The target is bacterial large ribosomal subunit protein uL18.

Target sequence: MAKLTRKQRLSRRHRRIRKHVSGTPERPRLFVRRSLRHMVACLIDDVEGKTLLALTTDSAKFRAAVSGSKTSQAEALGTCLAEKAKEQGITRVVFDRGGHPYHGRVKALAEKARENGLEF

Starting nanobody, numbered sequentially along the chain: QVQLQESGGGLVQAGGSLRLSCTTSGFTSGFYTLSWFRQAPGEEREFVGAIGWKSESTDYADSVKGRFTISRDNAKNTFYLQMNSLKTEDTAVYYCAKIILYVEGNEFVADAYWGQGTQVTVSS

Computed backbone of the complex, before any changes:
């Protein structure tokens, strides 16, 4: 049997997660994607097929405001996402770790989002 | 609105220490960092270090790591730059800044608010 690439293994894990994790207008899906240098976080309404919010740490404005480790950047992303979500009336989400393990930057983002008022 | 004022600059001998203070005023909601920058004559303003919202992380330029420490006292709305083992190359005007990060639409916006600067001179 041919070995799966790391990308293919990630995709397989994410498909398994998606069997049980779906977003609604009342409780959108908080989806995270992690690369070597950056993260993307999205709030998704899977019922209507809408992306309600999409943020990336790969932006000049983010880099201007957030110096330091990738973990610090994940913390800033989680904080800002939670605050923007609350402004839009969103307080409850379902977390989709994107096939990544729950530690490191993924955990840092999630913990900061919780600390700033998102329930999941 | 957001206002920052540096203090504590002065003349110090190489190898010495100096502590700068930055007092902030004005309410800030959301994410922000408190940062120190410096500018030597004829040079561009360079990053020195930063401390994150709620004092959860610090970051420093390579040139000052191990010698400079940033801290904050939220009760006094003040943050500090402790400078140890000073070198003549550290001579500059030091600026404090509050950098506010927020989201408009799907994009980050960063607004910077600066103090007026305080002179640090390191003599050999």
């Amino acid at each position: 049997m041919a070995k799966l690439t790391r990308k293919q293994r990630l995709s397989r894990r994410h498909r398994r997660i998606r069997k049980h994790v779906s977003g609604t207008p009342e409780r959108p899906r908080l989806f995270v994607r992690r690369s070597l240098r950056h993260m993307v976080a999205c709030l998704i309404d899977d019922v209507e097929g809408k992306t309600l919010l999409a943020l990336t740490t790969d932006s000049a404005k983010f880099r201007a405001a957030v110096s330091g480790s990738k973990t610090s950047q994940a913390e800033a992303l989680g904080t800002c996402l939670a605050e923007k979500a609350k402004e839009q009336g969103i307080t409850r989400v379902v977390f989709d770790r994107g096939g990544h393990p729950y530690h490191g930057r993924v955990k840092a983002l999630a913990e900061k989002a919780r600390e700033n008022g998102l329930e999941f | 609105q957001v206002q920052l004022q540096e203090s504590g600059g002065g003349l110090v001998q190489a190898g010495g220490s100096l502590r700068l203070s930055c007092t902030t005023s004005g309410f800030t909601s959301g994410f922000y960092t408190l940062s120190w920058f410096r500018q030597a004559p004829g040079e561009e303003r360079e990053f020195v270090g930063a401390i994150g919202w709620k004092s959860e992380s610090t970051d420093y330029a390579d040139s000052v790591k191990g010698r400079f420490t940033i801290s904050r006292d939220n009760a006094k709305n003040t943050f500090y730059l402790q400078m140890n083992s000073l070198k003549t190359e550290d001579t500059a005007v030091y600026y404090c800044a509050k950098i506010i990060l927020y989201v408009e639409g799907n994009e980050f916006v960063a607004d910077a608010y600066w103090g007026q600067g305080t002179q640090v001179t390191v003599s050999s």

All structures and binding effects here are computed rather than measured, so they may be mistaken.

## Design 1: Gly30Tyr/Ser57Arg

If you make Gly30Tyr/Ser57Arg in the starting binder, predicted binding goes up sharply. In CDR2, Ser57 only grazes target Ser72, whereas Arg57 lies against Thr71 and Ser72 and forms a salt bridge with Glu75. Binder Lys54 also gains a salt bridge to target Glu83. Tyr30 in CDR1 makes little contact, so the new charge pairing is the likelier explanation, though neither swap is tested alone. This becomes the template, the running best on which further swaps are made.

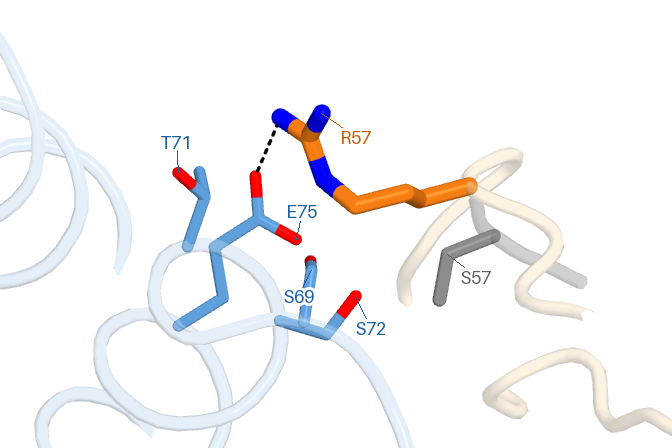
Ser57Arg beside target Thr71, Ser72 and Glu75, with the old side chain gray, the new one orange and target residues blue. Here and below, any dashes link polar atoms that lie close in one sampled model; the description keeps to bonds found in a majority of the models.

## Design 2: Thr33Pro/Ile99Leu

In silico, Thr33Pro/Ile99Leu should lower affinity a great deal. In the template, CDR1 Thr33 hydrogen-bonds to the backbone of target Ala65, and CDR3 Ile99 rests on Ala64 and Ala65. Proline has no hydroxyl to donate and leucine branches differently, but the variant yields no reliable pose, so neither explanation can be checked.

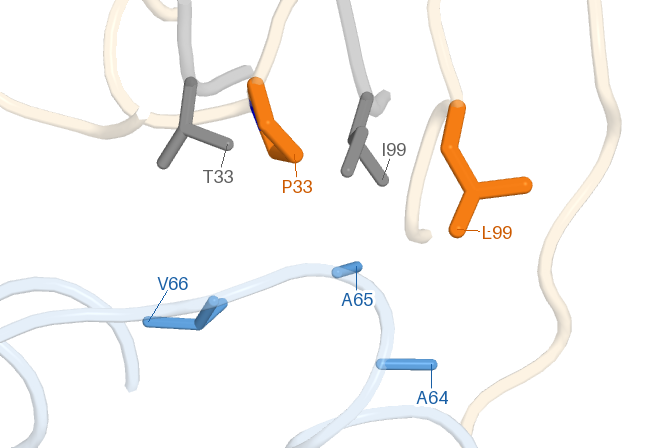
Thr33Pro/Ile99Leu near target Ala64, Ala65 and Val66.

## Design 3: Phe31Met/Arg57Asn

What happens to modelled binding with Phe31Met/Arg57Asn is that it falls steeply. Met31 in CDR1 covers target Ala76, Thr79 and Cys80, as phenylalanine does. Asn57 hydrogen-bonds to target Ser72 but gives up Thr71 and the Glu75 salt bridge, and binder Lys54 loses its bridge too. Lost charge pairing is a plausible cause, although Met31 may contribute.

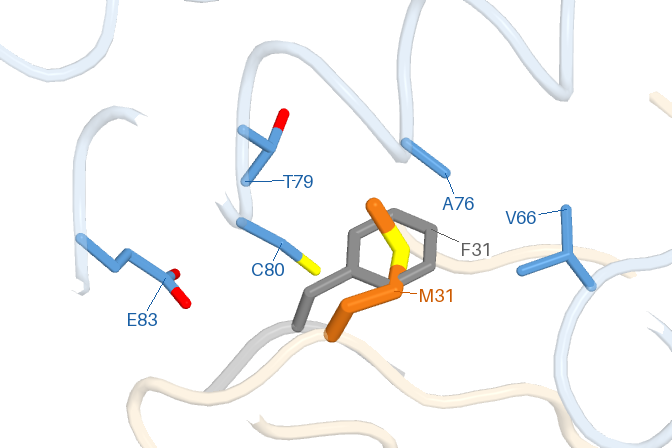
Phe31Met with target Ala76, Thr79 and Cys80.

## Design 4: Phe108Leu

The binding outlook for Phe108Leu is likely negative, and strongly so. Phe108 in CDR3 sits among target Leu55, Phe62, Leu77 and Cys80. Leucine keeps Phe62 and Cys80 and adds a backbone hydrogen bond to Ser59, but no longer reaches Leu55 or Leu77. This lone swap suggests that the hydrophobic patch needs the larger ring to fill it.

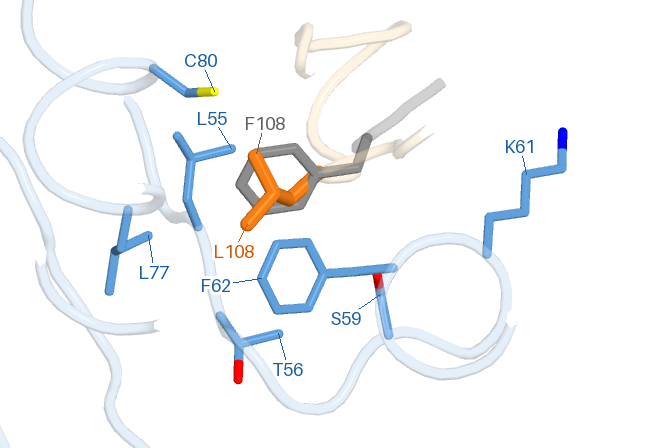
Phe108Leu among target Leu55, Phe62, Leu77 and Cys80.

## Design 5: Val103Ile

The Val103Ile variant is predicted to bind worse. Val103 in CDR3 touches target Leu55 and Lys84, and isoleucine keeps both while adding Cys80. Those local contacts don't explain the decline. Elsewhere, binder Lys54 loses its salt bridge to target Glu83, so the extra bulk may subtly change how the binder sits.

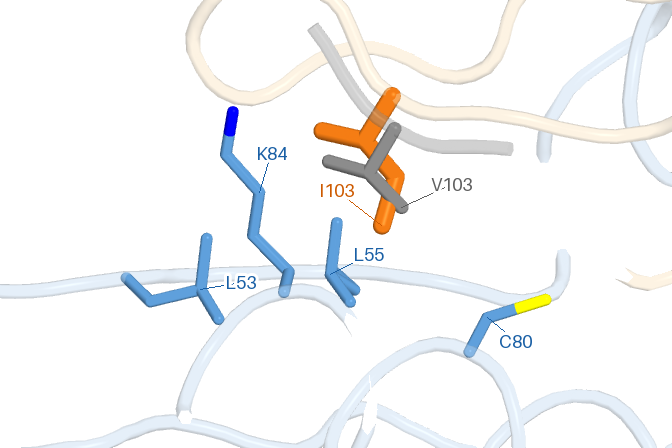
Val103Ile beside target Leu55, Cys80 and Lys84.

## Design 6: Gly52Tyr

Binding after Gly52Tyr is improved, going by the prediction. Gly52 in CDR2 has no lasting contact with the target, while tyrosine reaches Val66 and Ser72. Binder Arg57 and Asp59 also gain packing against target Glu75 and Ser69, respectively. The ring probably fills space that glycine leaves empty. This design is the new template.

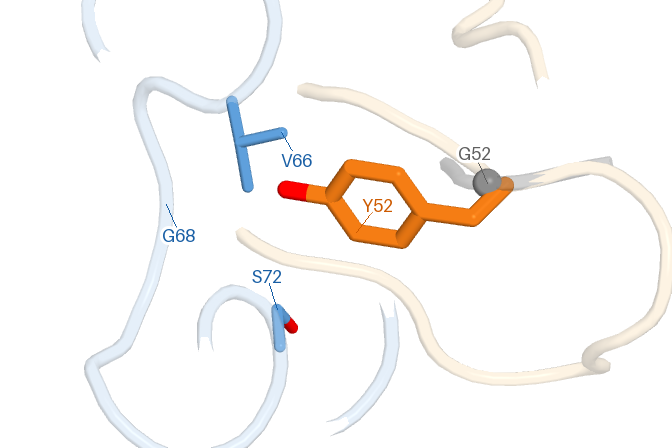
Gly52Tyr with target Val66, Gly68 and Ser72.

## Design 7: Ser55Gly/Leu101Tyr

If you make Ser55Gly/Leu101Tyr, computed binding goes far down. Glycine removes the hydrogen bond from CDR2 Ser55 to target Glu75. In CDR3, Leu101 nestles against target Phe62, Ala65 and Cys80, whereas tyrosine touches Phe62 and Ala76. The whole binder shifts, and its Thr33 and Phe47 lose their holds on target Ala65 and Ser67. Tyrosine may be too large here, but the two effects aren't separated.

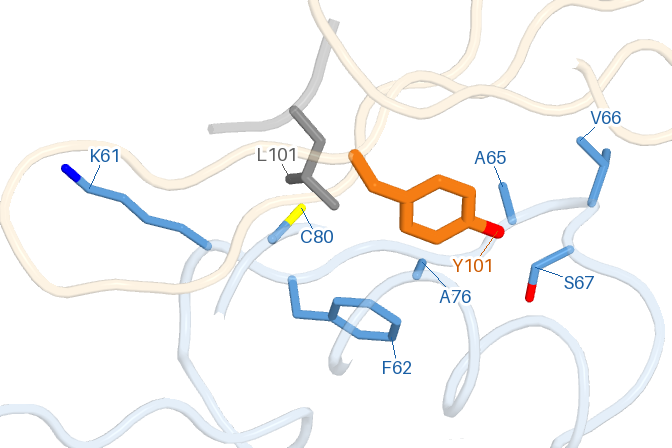
Leu101Tyr among target Phe62, Ala65, Ala76 and Cys80.

## Design 8: Ser55Gln/Asn106Leu

In silico, Ser55Gln/Asn106Leu should lower affinity. Gln55 abandons target Glu75 for Val66, Ser67 and Ser72, while binder Tyr52 loses its contact with that serine. In CDR3, Leu106 leans on target Leu52 instead of Leu53 and bonds to Ala54 backbone to backbone. The longer glutamine may disturb its CDR2 neighbours, though either swap could be responsible.

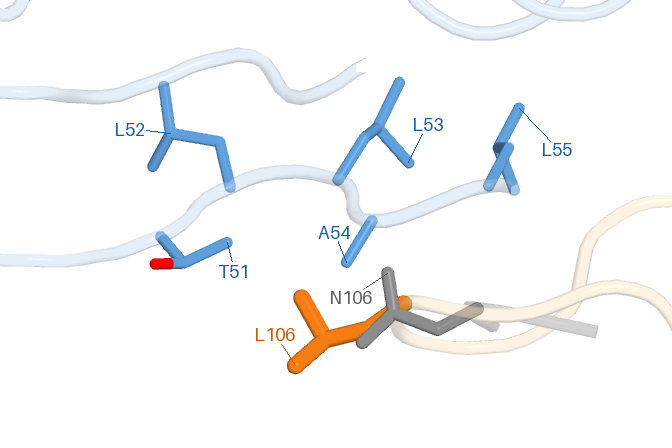
Asn106Leu along target Leu52, Leu53 and Ala54.

## Design 9: Trp53Asp/Asn106Gly

With Trp53Asp/Asn106Gly, what happens to predicted binding is that it goes up. Trp53 in CDR2 only brushes target Glu83, and Asp53 makes no stable contact. Gly106 gives up asparagine's contact with target Leu53 and its hydrogen bond to Ala54, while binder Val103 gains a backbone hydrogen bond to target Lys84. The contacts explain the gain poorly, though glycine may let CDR3 settle more comfortably. Both swaps enter the template.

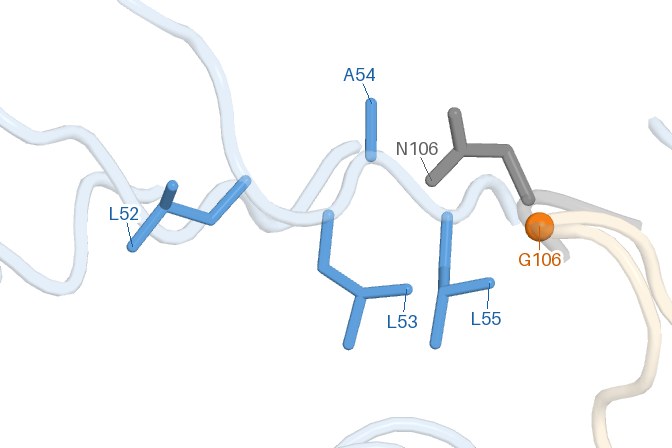
Asn106Gly along target Leu53, Ala54 and Leu55.

## Design 10: Lys54Ser/Val103Trp

For Lys54Ser/Val103Trp, the predicted binding outlook is strongly negative. Lys54 in CDR2 has a salt bridge to target Glu83 and a backbone hydrogen bond to Lys112, and serine keeps neither. Trp103 retains valine's contacts and adds target Ala54, but binder Glu104 now sits near the like-charged target Glu87, even as it pairs with Lys84. Both the missing lysine and the added bulk could matter.

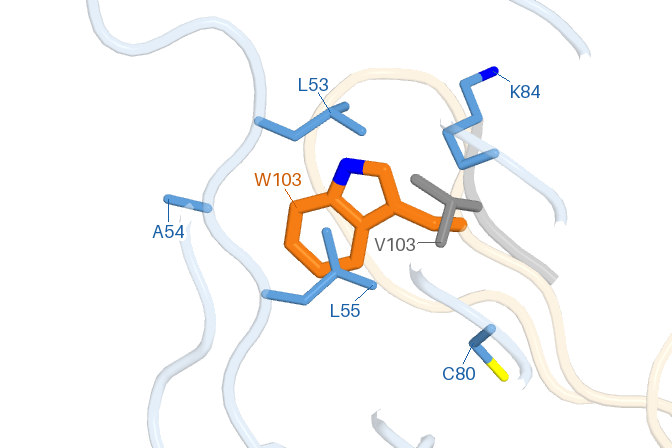
Val103Trp beside target Ala54, Leu55 and Lys84.

## Design 11: Tyr52Asn/Phe108Tyr

The Tyr52Asn/Phe108Tyr variant is expected to bind much worse. Asn52 trades packing against target Ser72 for a hydrogen bond to the Ser67 backbone. Tyr108 keeps target Leu55 and Phe62 and bonds to the Thr56 backbone, but leaves Leu77 and Cys80. Its hydroxyl may draw the ring away from the hydrophobic patch, although losing Tyr52 could also be costly.

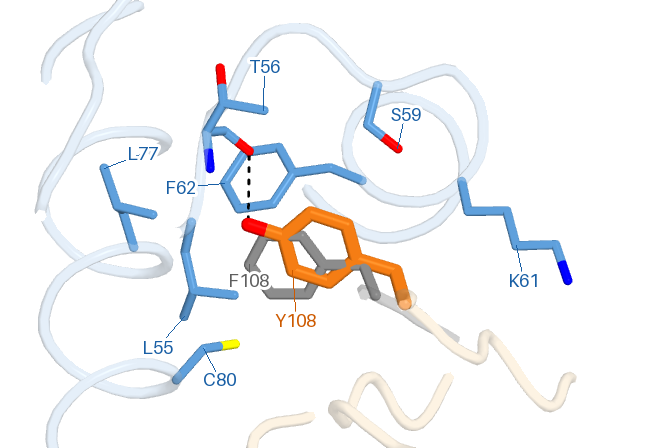
Phe108Tyr with target Thr56, Phe62, Leu77 and Cys80.

## Design 12: Asp59His

Modelled binding after Asp59His is reduced. Asp59 in CDR2 fits against the target loop at Gly68 and Ser69, hydrogen-bonding to Ser69 and nearby Ser72. Histidine bonds to the Ser67 backbone instead, and binder Phe47 loses its contact there. A compact carboxylate seems better suited to this cluster of hydrogen-bond donors.

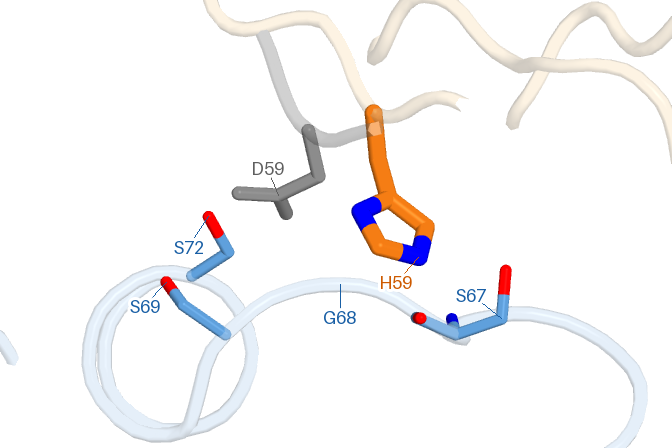
Asp59His beside target Ser67, Gly68, Ser69 and Ser72.

## Design 13: Phe31Gly/Arg57Ser

If you make Phe31Gly/Arg57Ser, predicted binding drops a long way. The swaps remove the ring covering target Ala76, Thr79 and Cys80, along with the arginine that pairs with Glu75. No dependable pose emerges, so the likely explanation, losing packing and charge pairing together, rests on the template's contacts.

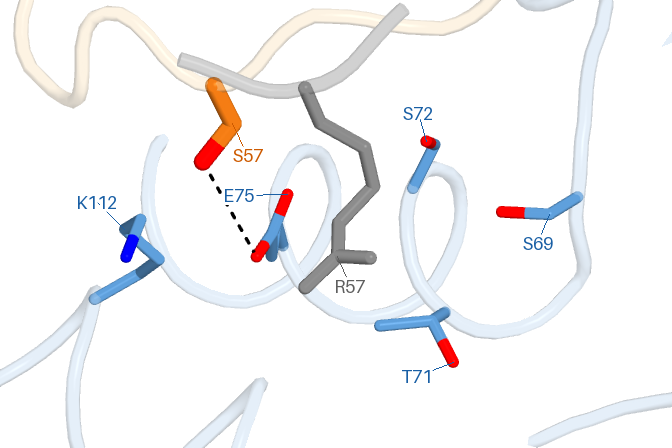
Arg57Ser near target Thr71, Ser72 and Glu75.

## Design 14: Tyr52Ala/Leu101Tyr

In silico, Tyr52Ala/Leu101Tyr should weaken affinity. Ala52 no longer reaches target Ser72, and Tyr101 exchanges target Ala65 and Cys80 for Gln73 and Ala76. The binder shifts as in design 7, again losing contacts from its Phe31, Thr33 and Phe47. That repetition points to a poor fit for Tyr101, though it is never tested alone.

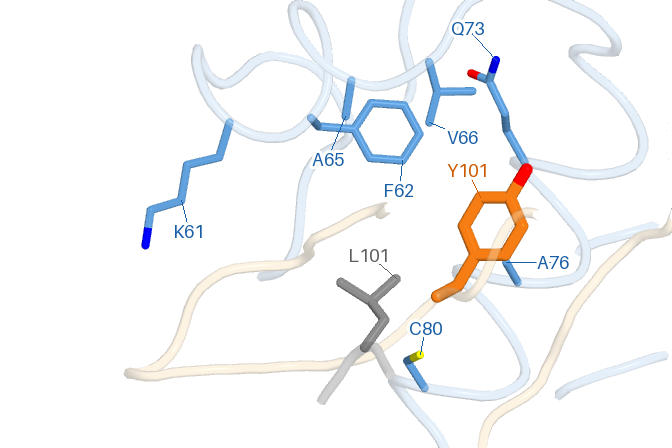
Leu101Tyr with target Phe62, Gln73 and Ala76.

## Design 15: Ser29Ala/Ser55Tyr

What Ser29Ala/Ser55Tyr does to computed binding is lower it. Position 29 in CDR1 hardly meets target Glu83 with either side chain. Tyr55 leans on target Lys112 but loses the Glu75 hydrogen bond, and binder Lys54 and Val103 lose their backbone bonds to the target. Every Ser55 replacement tried drops that Glu75 bond, which suggests it matters, though each comes with a second swap.

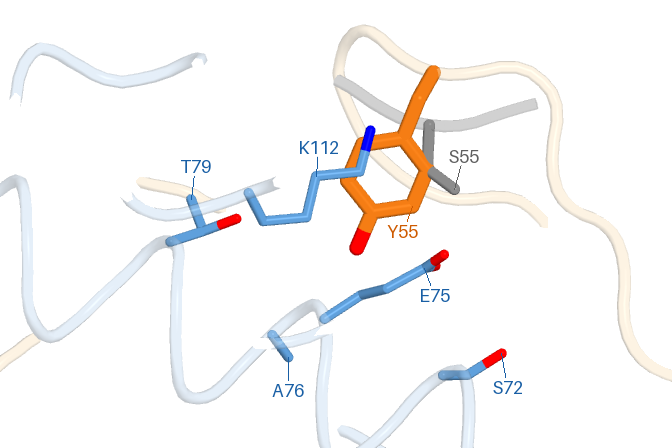
Ser55Tyr near target Glu75 and Lys112.

## Design 16: Val103Asp

The outlook for Val103Asp is a large predicted loss of binding. Valine lies against target Leu55 and Lys84, and with aspartate no trustworthy pose is found. You might expect a salt bridge to the lysine, but placing a charge beside Leu55 and giving up nonpolar packing probably costs more.

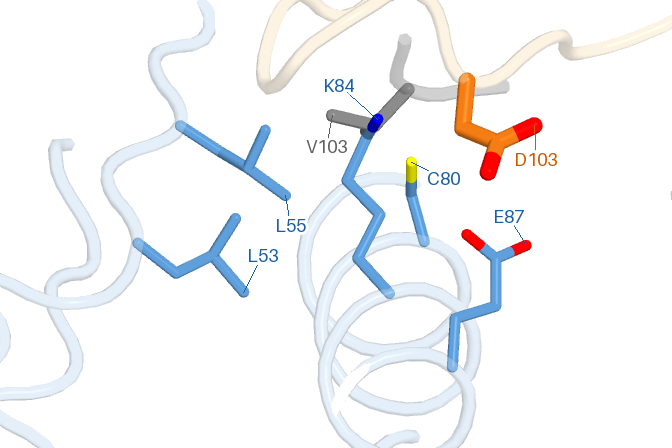
Val103Asp near target Leu55, Lys84 and Glu87.

## The resulting binder

The best overall is design 9, which carries Gly30Tyr/Gly52Tyr/Trp53Asp/Ser57Arg/Asn106Gly. It is predicted to bind far better than the starting nanobody, and its interface is modelled with confidence.

Final sequence: QVQLQESGGGLVQAGGSLRLSCTTSGFTSYFYTLSWFRQAPGEEREFVGAIYDKSERTDYADSVKGRFTISRDNAKNTFYLQMNSLKTEDTAVYYCAKIILYVEGGEFVADAYWGQGTQVTVSS

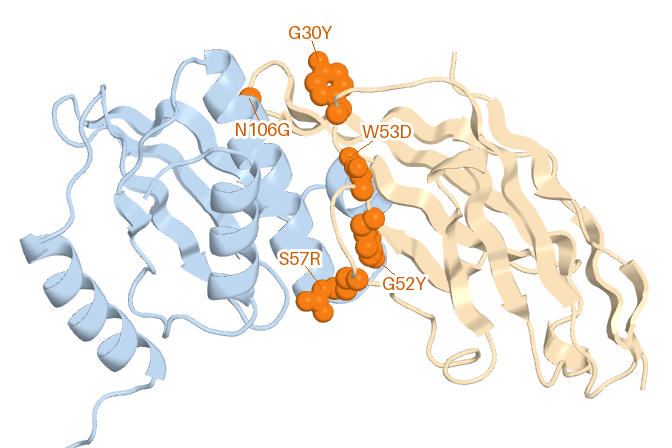
The final complex, with the target pale blue, the binder pale orange and side chains that differ from the start as orange spheres.

## What this target wants

The predictions favor closely fitted nonpolar side chains around target Leu55, Phe62, Leu77 and Cys80. Binder Phe108 and Val103 have the clearest support, since single swaps at either lower predicted binding. Leu101 shares that patch, and Phe31 covers the adjoining target helix at Ala76 and Thr79.

In CDR2, they favor complementary charges and hydrogen bonds: Arg57 and a small Ser55 facing target Glu75, Lys54 facing Glu83, and Asp59 facing Ser69 and Ser72. Binder Tyr52 adds packing and helps as a lone swap, while Thr33, Ile99 and framework Phe47 hold the target stretch from Ala65 to Gly68. Binder Tyr30, Asp53 and Gly106 make little contact and arrive only in paired swaps, so their individual value is uncertain.

The things to avoid, on these predictions, are a smaller or more polar residue at binder position 108, extra bulk or negative charge at 103, tyrosine at 101, histidine at 59, and loss of the positive charges at 54 and 57. A new contact is no guarantee of better predicted binding, especially when it displaces one already there.